Editing a minibinder against a DUF2442 protein

The target is a bacterial DUF2442 domain-containing protein.

Target sequence: MPSCVKVLNVSPNGVRLSVKGREHFLPYDEFPWFQNARLAEIQRVQLLHGRHLYWDRLDVDLDLDSLDQPAHYPLTYR

Starting binder sequence: GKKLSEEEIKEILIEMAKERIKEIKKEHKNAKRFELEFKFRDFGKRIFLKARIFEVDENGEKTYVGVVDGRLRV

Folding the sequences together gives this model.
């Protein structure tokens, strides 16, 4: 069986993934780890416990909720 | 806005991790003890933070079971 996660495209503007059959686009503006990464490093991704993506060669962990929730940024305080 | 301190960021991640641990416990009911590993990466305009969540058994052995993350705009 193919993995539940697959890199579909690496473009000048971002990385496109399929996760559990649903497509996600990760623009470099929001996911800068990938901008200067090698293709082989980006393609080496796992979906762990059905809930988070792990790129071991980039030391990147992303919860699936954070792919769909750009508003994780109300962490700013005054 | 002003930057959050490292302590404030850790507090936020701990609260997010507590919520995630509640979800993990629904699926792994025998899990009793959890530890967090914090990481912080600064890209200038974006600060990325995460807490890796480990389940710890009675022998002290860790299993990576989850992560919470946040993105702070500077």
């Amino acid at each position: 069986m193919p993995s539940c996660v697959k890199v579909l495209n690496v473009s000048p503007n971002g990385v496109r993934l399929s996760v559990k059959g649903r497509e996600h686009f990760l623009p470099y503006d929001e996911f800068p780890w990938f901008q200067n990464a090698r293709l082989a490093e980006i393609q080496r991704v796992q979906l762990l416990h059905g809930r988070h993506l792990y790129w071991d060669r980039l030391d990147v962990d992303l919860d699936l909720d954070s792919l769909d929730q750009p508003a994780h940024y109300p962490l700013t305080y005054r | 806005g002003k930057k959050l301190s490292e302590e404030e960021i850790k507090e936020i991640l701990i609260e997010m991790a507590k919520e995630r641990i509640k979800e993990i416990k629904k699926e792994h009911k025998n899990a009793k003890r959890f530890e967090l590993e914090f990481k912080f990466r600064d890209f200038g305009k974006r600060i990325f933070l995460k807490a890796r969540i480990f389940e710890v058994d009675e022998n002290g052995e860790k299993t990576y079971v989850g992560v919470v993350d946040g993105r702070l705009r500077v």

All structures and outcomes here are computed, and none has been confirmed by experiment.

The first mutant carries R46L, on the binder's second strand, and predicted affinity rises over the starting design. Binder Arg46 forms a salt bridge with the target's Glu30, whereas leucine only grazes that residue and its neighbours Asp29 and Pro32. Meanwhile, binder Arg71 gains a hydrogen bond to the backbone of target Glu30, so removing one arginine may let another settle against this loop. The mutant becomes the incumbent, the best design so far, on which new edits are made.

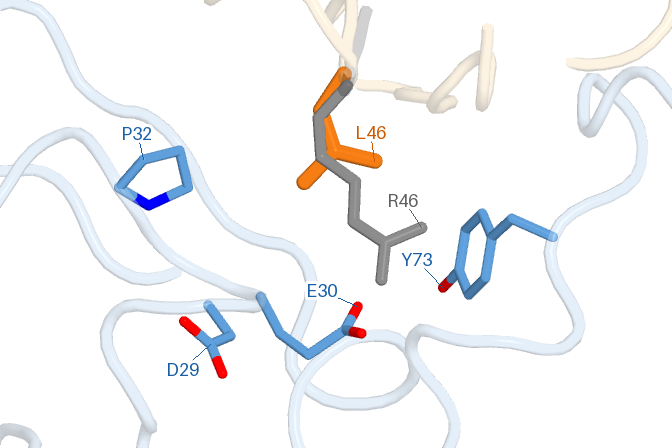
R46L, with the old side chain in gray, the new one in orange and the target's Asp29, Glu30, Pro32 and Tyr73 in blue. The close-ups each come from a single predicted structure, whose polar contacts are dashed; only those that persist from model to model count as bonds in the text.

With K50H/R52H, also on the second strand, predicted affinity falls sharply. In the incumbent, Lys50 and Arg52 bond with an acidic patch formed by the target's Asp59 and Asp61. Histidine is shorter and mostly neutral, so it probably cannot replace their salt bridges, although the mutant is placed too uncertainly for its contacts to be read. Neither edit is kept.

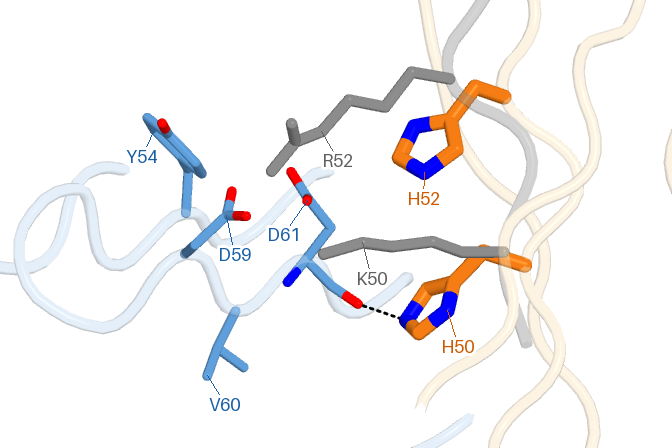
K50H/R52H beside the target's Tyr54, Asp59, Val60 and Asp61.

V65S/V67K, on the third strand, is predicted to destabilize the complex. Binder Val67 rests against the target's His52 and Asp61, while binder Val65 makes only glancing contact. No reliable binding arrangement emerges for the mutant. Trading two strand-favoring valines for polar residues may cost both packing and strand stability, and the incumbent stays.

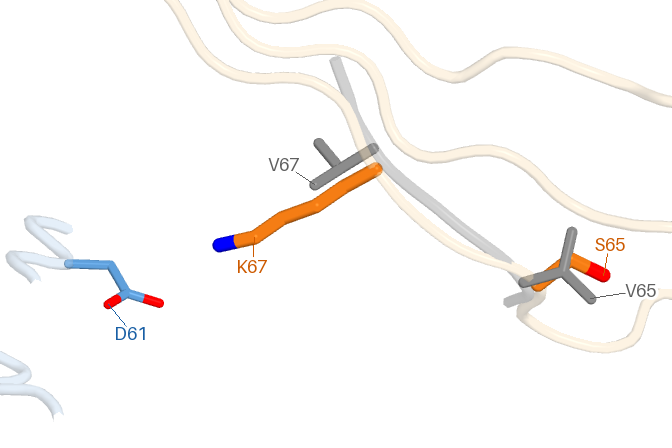
V65S/V67K near the target's Asp61, with the old binder laid onto the new pose.

The next mutant is R20E/F43Y/L72V, and its predicted affinity falls. On the binder's helix, Arg20 pairs with the target's Asp63, and glutamate turns that attraction into a meeting of like charges. Binder Val72 loses leucine's contact with target Tyr77, while binder Tyr43 covers target Pro32 and Trp33 as phenylalanine does. Charge repulsion and lost packing are both plausible causes, and all three edits are dropped.

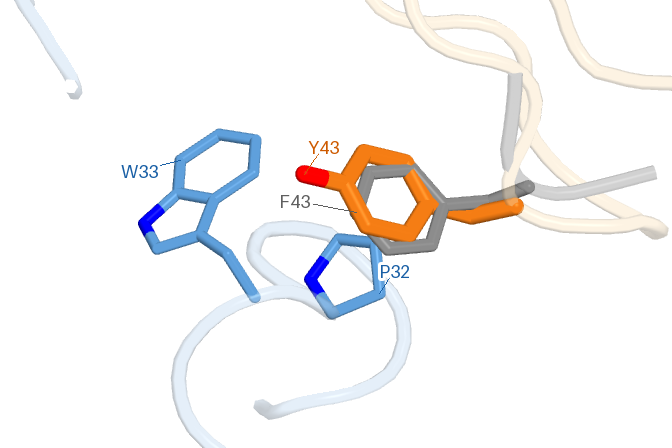
F43Y with the target's Pro32 and Trp33.

L4V/F48A/V74Q is predicted to stabilize the complex greatly. On the binder's second strand, Phe48 lies against the target's Pro32 and Trp33, and alanine keeps only the tryptophan contact. Binder Asp69 now meets target Leu62 and hydrogen bonds to the target's Ser66 and Asp63 backbone. Near the binder's ends, Val4 gives up leucine's contact with target Tyr77, and position 74 still has no lasting partner. Less bulk at position 48 may let the sheet sit closer, though the edits are not separated here. All three enter the incumbent.

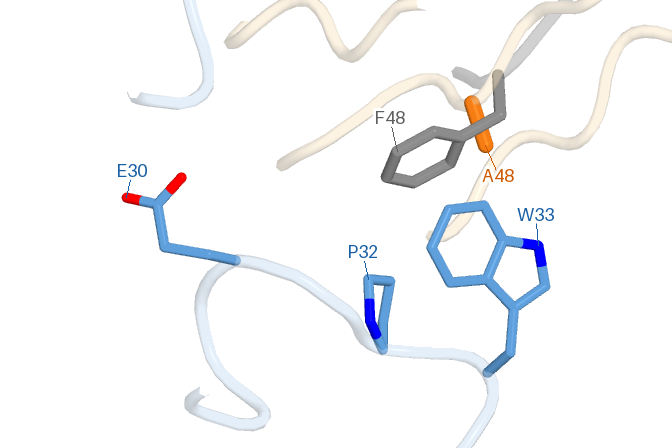
F48A with the target's Glu30, Pro32 and Trp33.

I12L, on the helix, leaves predicted affinity about the same. Binder Ile12 leans on the target's Leu75 and Tyr77, whereas leucine finds no consistent contact. The binder's Val4 and Leu72 pick up target Pro74 and His72, respectively, so either these compensate or the original contact matters little. The incumbent keeps isoleucine.

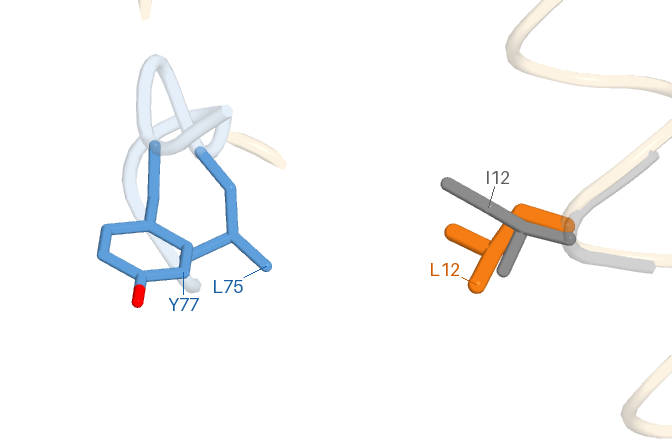
I12L alongside the target's Leu75 and Tyr77.

With A48V, predicted affinity falls. Binder Ala48 touches the target's Trp33, and valine reaches the adjacent Pro32 as well. However, binder Arg71 loses its contact with target Trp33 and its hydrogen bonds to the backbone of target Ser66 and Gln69, engaging the target's Pro70 and Ala71 instead. This single edit suggests that even a little extra bulk can displace a valuable neighbour. Alanine stays.

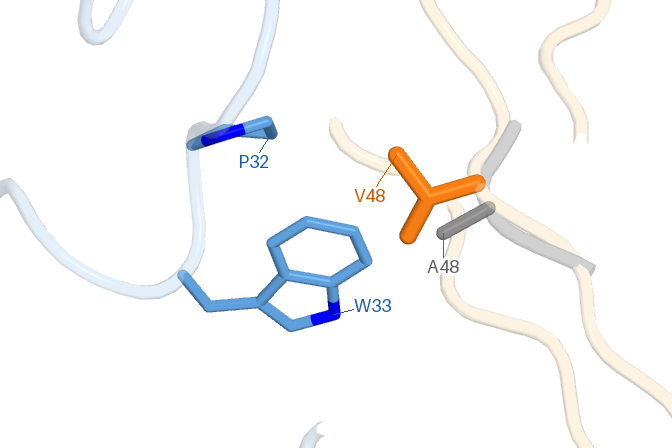
A48V beside the target's Pro32 and Trp33.

I12L/A48P/Y64F is predicted to destabilize the complex severely and is discarded. The mutant has no dependable pose. Phenylalanine lacks the hydroxyl available to binder Tyr64 for hydrogen bonding with the target's His52 and Asp61. Proline at binder position 48 removes a backbone hydrogen bond donor and may distort the strand. Since I12L alone is neutral, suspicion rests on the other two edits.

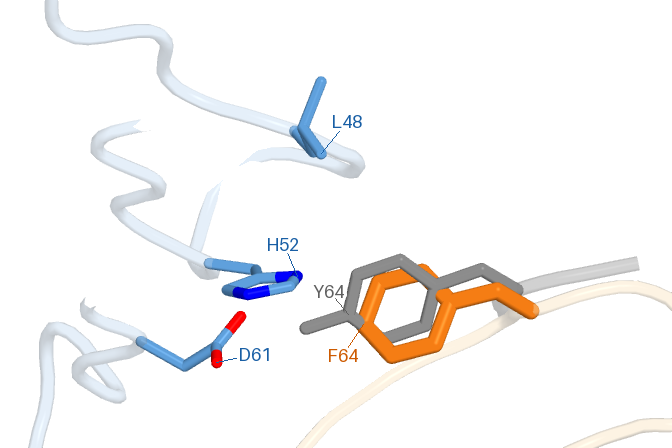
Y64F with the target's Leu48, His52 and Asp61.

For L46N/R71Y, predicted affinity falls steeply. The incumbent's Arg71, on the third strand, forms a salt bridge with target Glu30, hydrogen bonds to the target backbone at Glu30, Ser66 and Gln69, and lies against target Phe31, Trp33 and Ala71. Tyrosine merely rests on target Glu30. At binder position 46, asparagine exchanges leucine's packing against target Glu30, Pro32 and Ala71 for a hydrogen bond to the backbone of target Asp29. The binder shifts, plausibly because it has lost an anchor, and the incumbent stands.

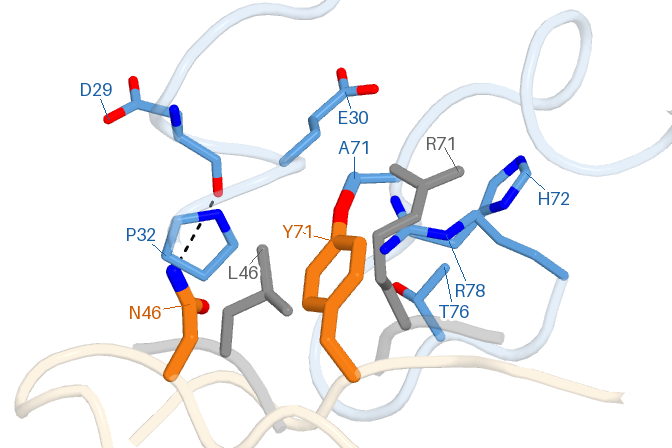
L46N/R71Y among the target's Asp29, Glu30, Pro32, Ala71 and His72.

R20W/V67R/D69R is predicted to destabilize the complex strongly. The incumbent's Val67 and Asp69 fit against the target around His52, Asp61, Leu62 and Ser66, and its Arg20 lies on target Arg51. The new contacts are unknown because the mutant cannot be placed with confidence. Long arginines may crowd this close-fitting strand despite the acidic residues opposite, though the tryptophan could also contribute. None of the edits is retained.

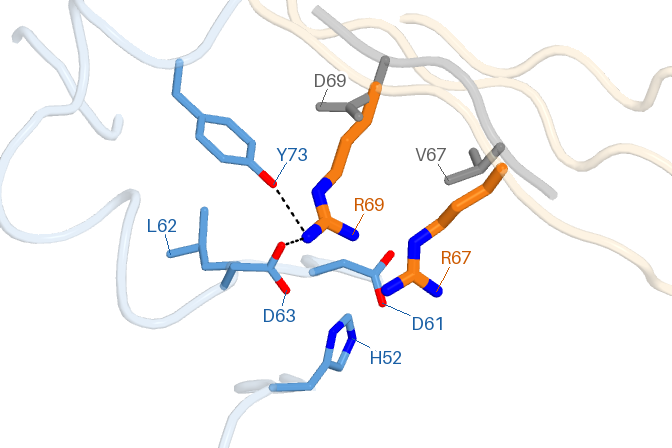
V67R/D69R near the target's His52, Asp61, Leu62, Asp63 and Tyr73, with the old binder laid onto the new pose.

With I12T, predicted affinity is essentially unchanged, and so the incumbent remains. The small polar threonine loses isoleucine's contacts with the target's Leu75 and Tyr77, while binder Leu72 again finds target His72. Together with I12L, this suggests that the interface depends little on position 12 of the binder.

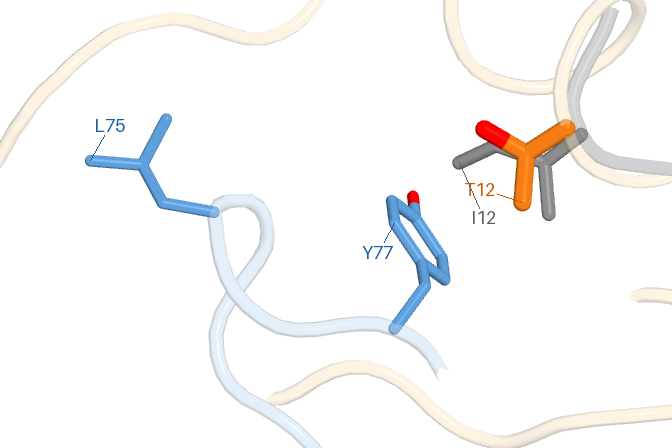
I12T alongside the target's Leu75 and Tyr77.

The mutant I12L/K50T/V67I holds predicted affinity about level. Binder Thr50 still touches target Asp61 but lacks lysine's salt bridges, and binder Lys39 gains bonds to target Asp59 and Asp61, perhaps covering the loss. Binder Ile67 keeps target His52 and trades Asp61 for the target's Leu62 and Asp63, while binder Leu12 retains target Tyr77. The contacts rearrange without a net benefit, and the edits are not carried forward.

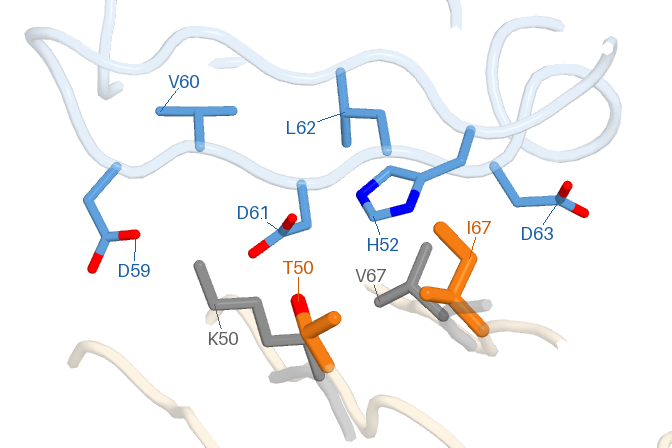
K50T/V67I with the target's His52 and Asp59 through Asp63.

L46I/A48L brings a large fall in predicted affinity. Binder Ile46 keeps the target's Pro32 but loses its Glu30 and Ala71. Binder Leu48 spreads over target Pro32 and Trp33, and binder Arg71 loses its own contact with that tryptophan. The echo of A48V points to crowding at position 48, although the branched isoleucine may share the blame. Both edits are set aside.

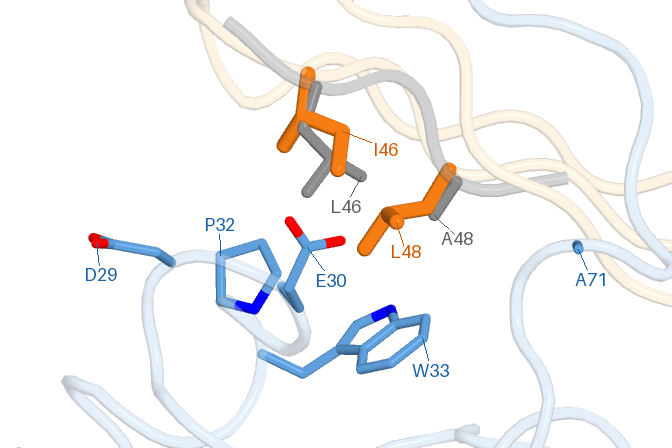
L46I/A48L beside the target's Asp29, Glu30, Pro32, Trp33 and Ala71.

E11S/L46R/R71S is predicted to destabilize the complex by a wide margin. Serine at binder position 71 only brushes the target's Glu30 and Leu75, leaving arginine's network unmade. Restoring binder Arg46 recovers a salt bridge to target Glu30 but reverses an earlier favorable edit. Binder position 11 has no stable contact in either form, so the other two edits probably account for the loss. The incumbent is unchanged.

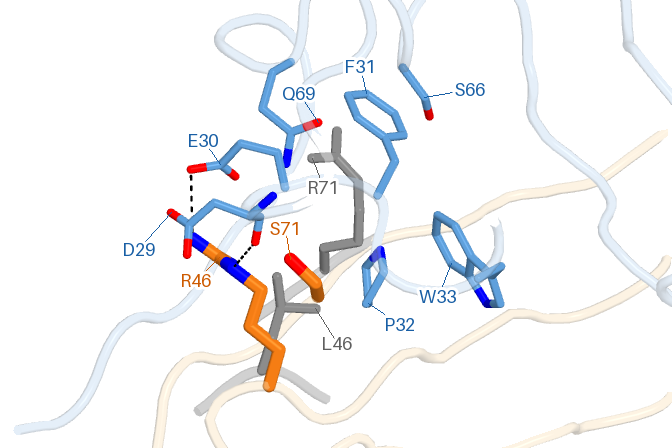
L46R/R71S with the target's Asp29 through Trp33, Ser66 and Gln69.

R20Q/G66M makes little difference to predicted affinity and is not adopted. Glutamine at binder position 20 removes both a contact and a like-charge encounter with the target's Arg51. Binder Met66, replacing a glycine that skims target His52, now lies against that arginine, while binder Glu23 loses its salt bridge to it. These gains and losses may simply cancel.

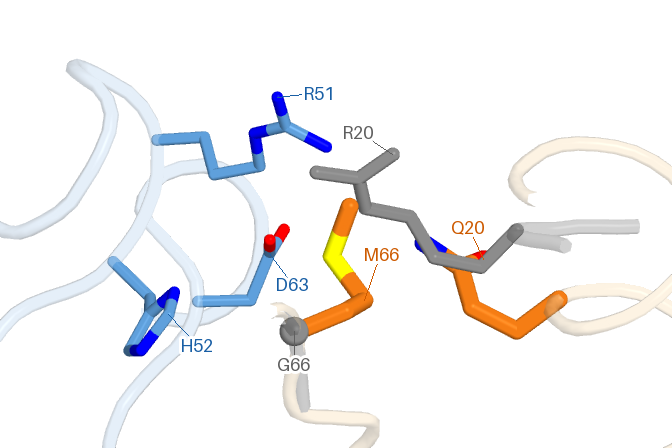
R20Q/G66M near the target's Arg51, His52 and Asp63.

With R71Q alone, predicted affinity falls sharply. Glutamine keeps a hydrogen bond to the backbone of target Glu30, and its main chain pairs with target Ala71 and Tyr73. It loses the salt bridge, the bonds to target Ser66 and Gln69, and the packing against target Phe31 and Trp33. This isolates the importance of binder Arg71, whose reach, charge and flat hydrogen-bonding tip seem to work together. The incumbent retains it.

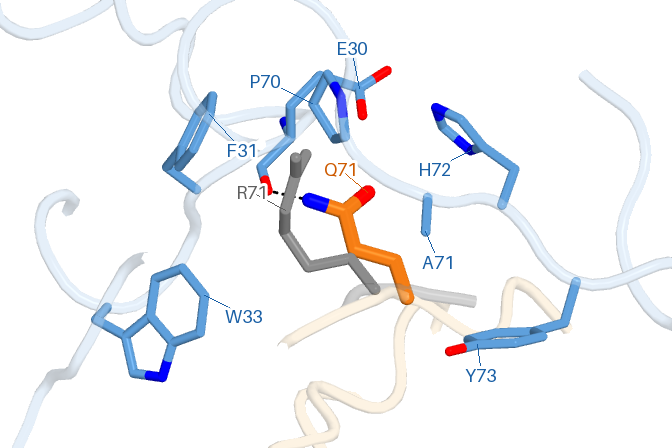
R71Q among the target's Glu30, Phe31, Trp33 and Pro70 through Tyr73.

K50R/T63D is predicted to stabilize the complex, and both edits join the incumbent. Binder Arg50 preserves lysine's salt bridges to the target's Asp59 and Asp61, though not its hydrogen bond to the backbone. Binder position 63 has no persistent contact before or after. Elsewhere, binder Val4 meets target Pro74, and binder Lys39 settles against target Asp59. Arginine's broad charged group may suit the acidic pair, but the contacts do not clearly explain the gain.

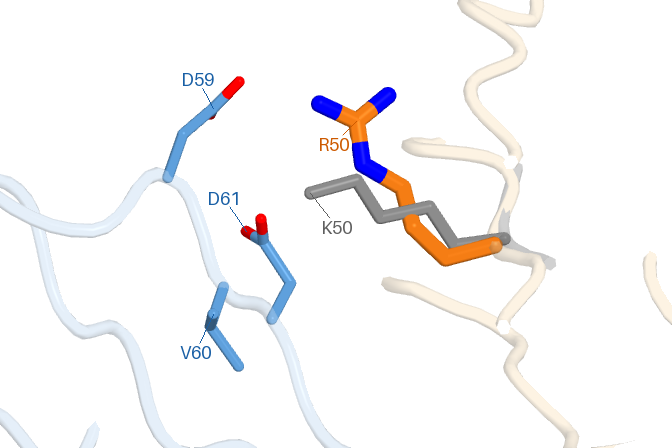
K50R with the target's Asp59, Val60 and Asp61.

For K2R/Y64V/G66S, predicted affinity rises, making this mutant the incumbent. Binder Arg2 reaches the target's Leu75, where lysine has no regular partner. Binder Val64 gives up tyrosine's contacts with target Leu48, His52 and Asp61 and makes a backbone hydrogen bond to target His49. Binder Ser66 only skims target His52, as glycine does, and binder Arg50 loses its bridge to target Asp59 while lying against target Asp61. Valine and serine may favor the strand's shape, but no single edit can be credited.

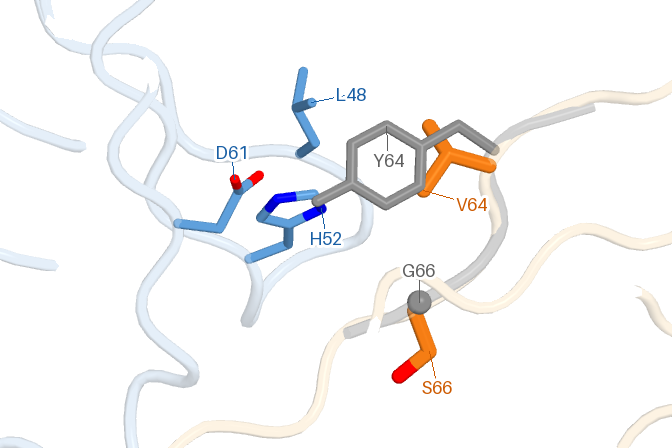
Y64V/G66S beside the target's Leu48, His52 and Asp61.

This incumbent is the best design overall. It carries K2R/L4V/R46L/F48A/K50R/T63D/Y64V/G66S/V74Q, its interface is confidently modelled, and its predicted affinity is far above that of the start.

Final binder sequence: GRKVSEEEIKEILIEMAKERIKEIKKEHKNAKRFELEFKFRDFGKLIALRARIFEVDENGEKDVVSVVDGRLRQ

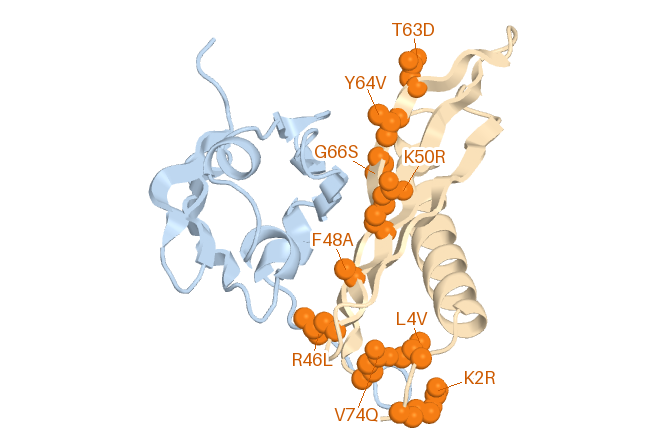
The whole final complex, with the target in pale blue, the binder in pale orange and side chains that differ from the start as orange spheres.

Against this target, the predictions favor an interface carried by the binder's strands. The clearest preference is for arginine at binder position 71, linking the target's Glu30 and Trp33 with its backbone at Ser66 and Gln69. Nearby, they favor leucine at binder position 46 and a small alanine at 48, which appears to leave that arginine room. The target's Asp59 and Asp61 are best met by long, positive side chains at binder positions 39, 50 and 52, although one mutant tolerates threonine at 50. Valine or isoleucine at binder position 67 suits the surface by target His52, and aspartate at binder position 69 supplies hydrogen bonds to target Asp63 and Ser66. Binder positions 12 and 66 are more permissive, and 64 need not be aromatic.

The predictions argue most directly against replacing binder Arg71 or enlarging binder Ala48. On the weaker evidence of combined edits, they also disfavor proline in the second strand, histidines at both 50 and 52, long positive side chains at 67 and 69, and a negative charge at binder position 20, next to the target's Asp63.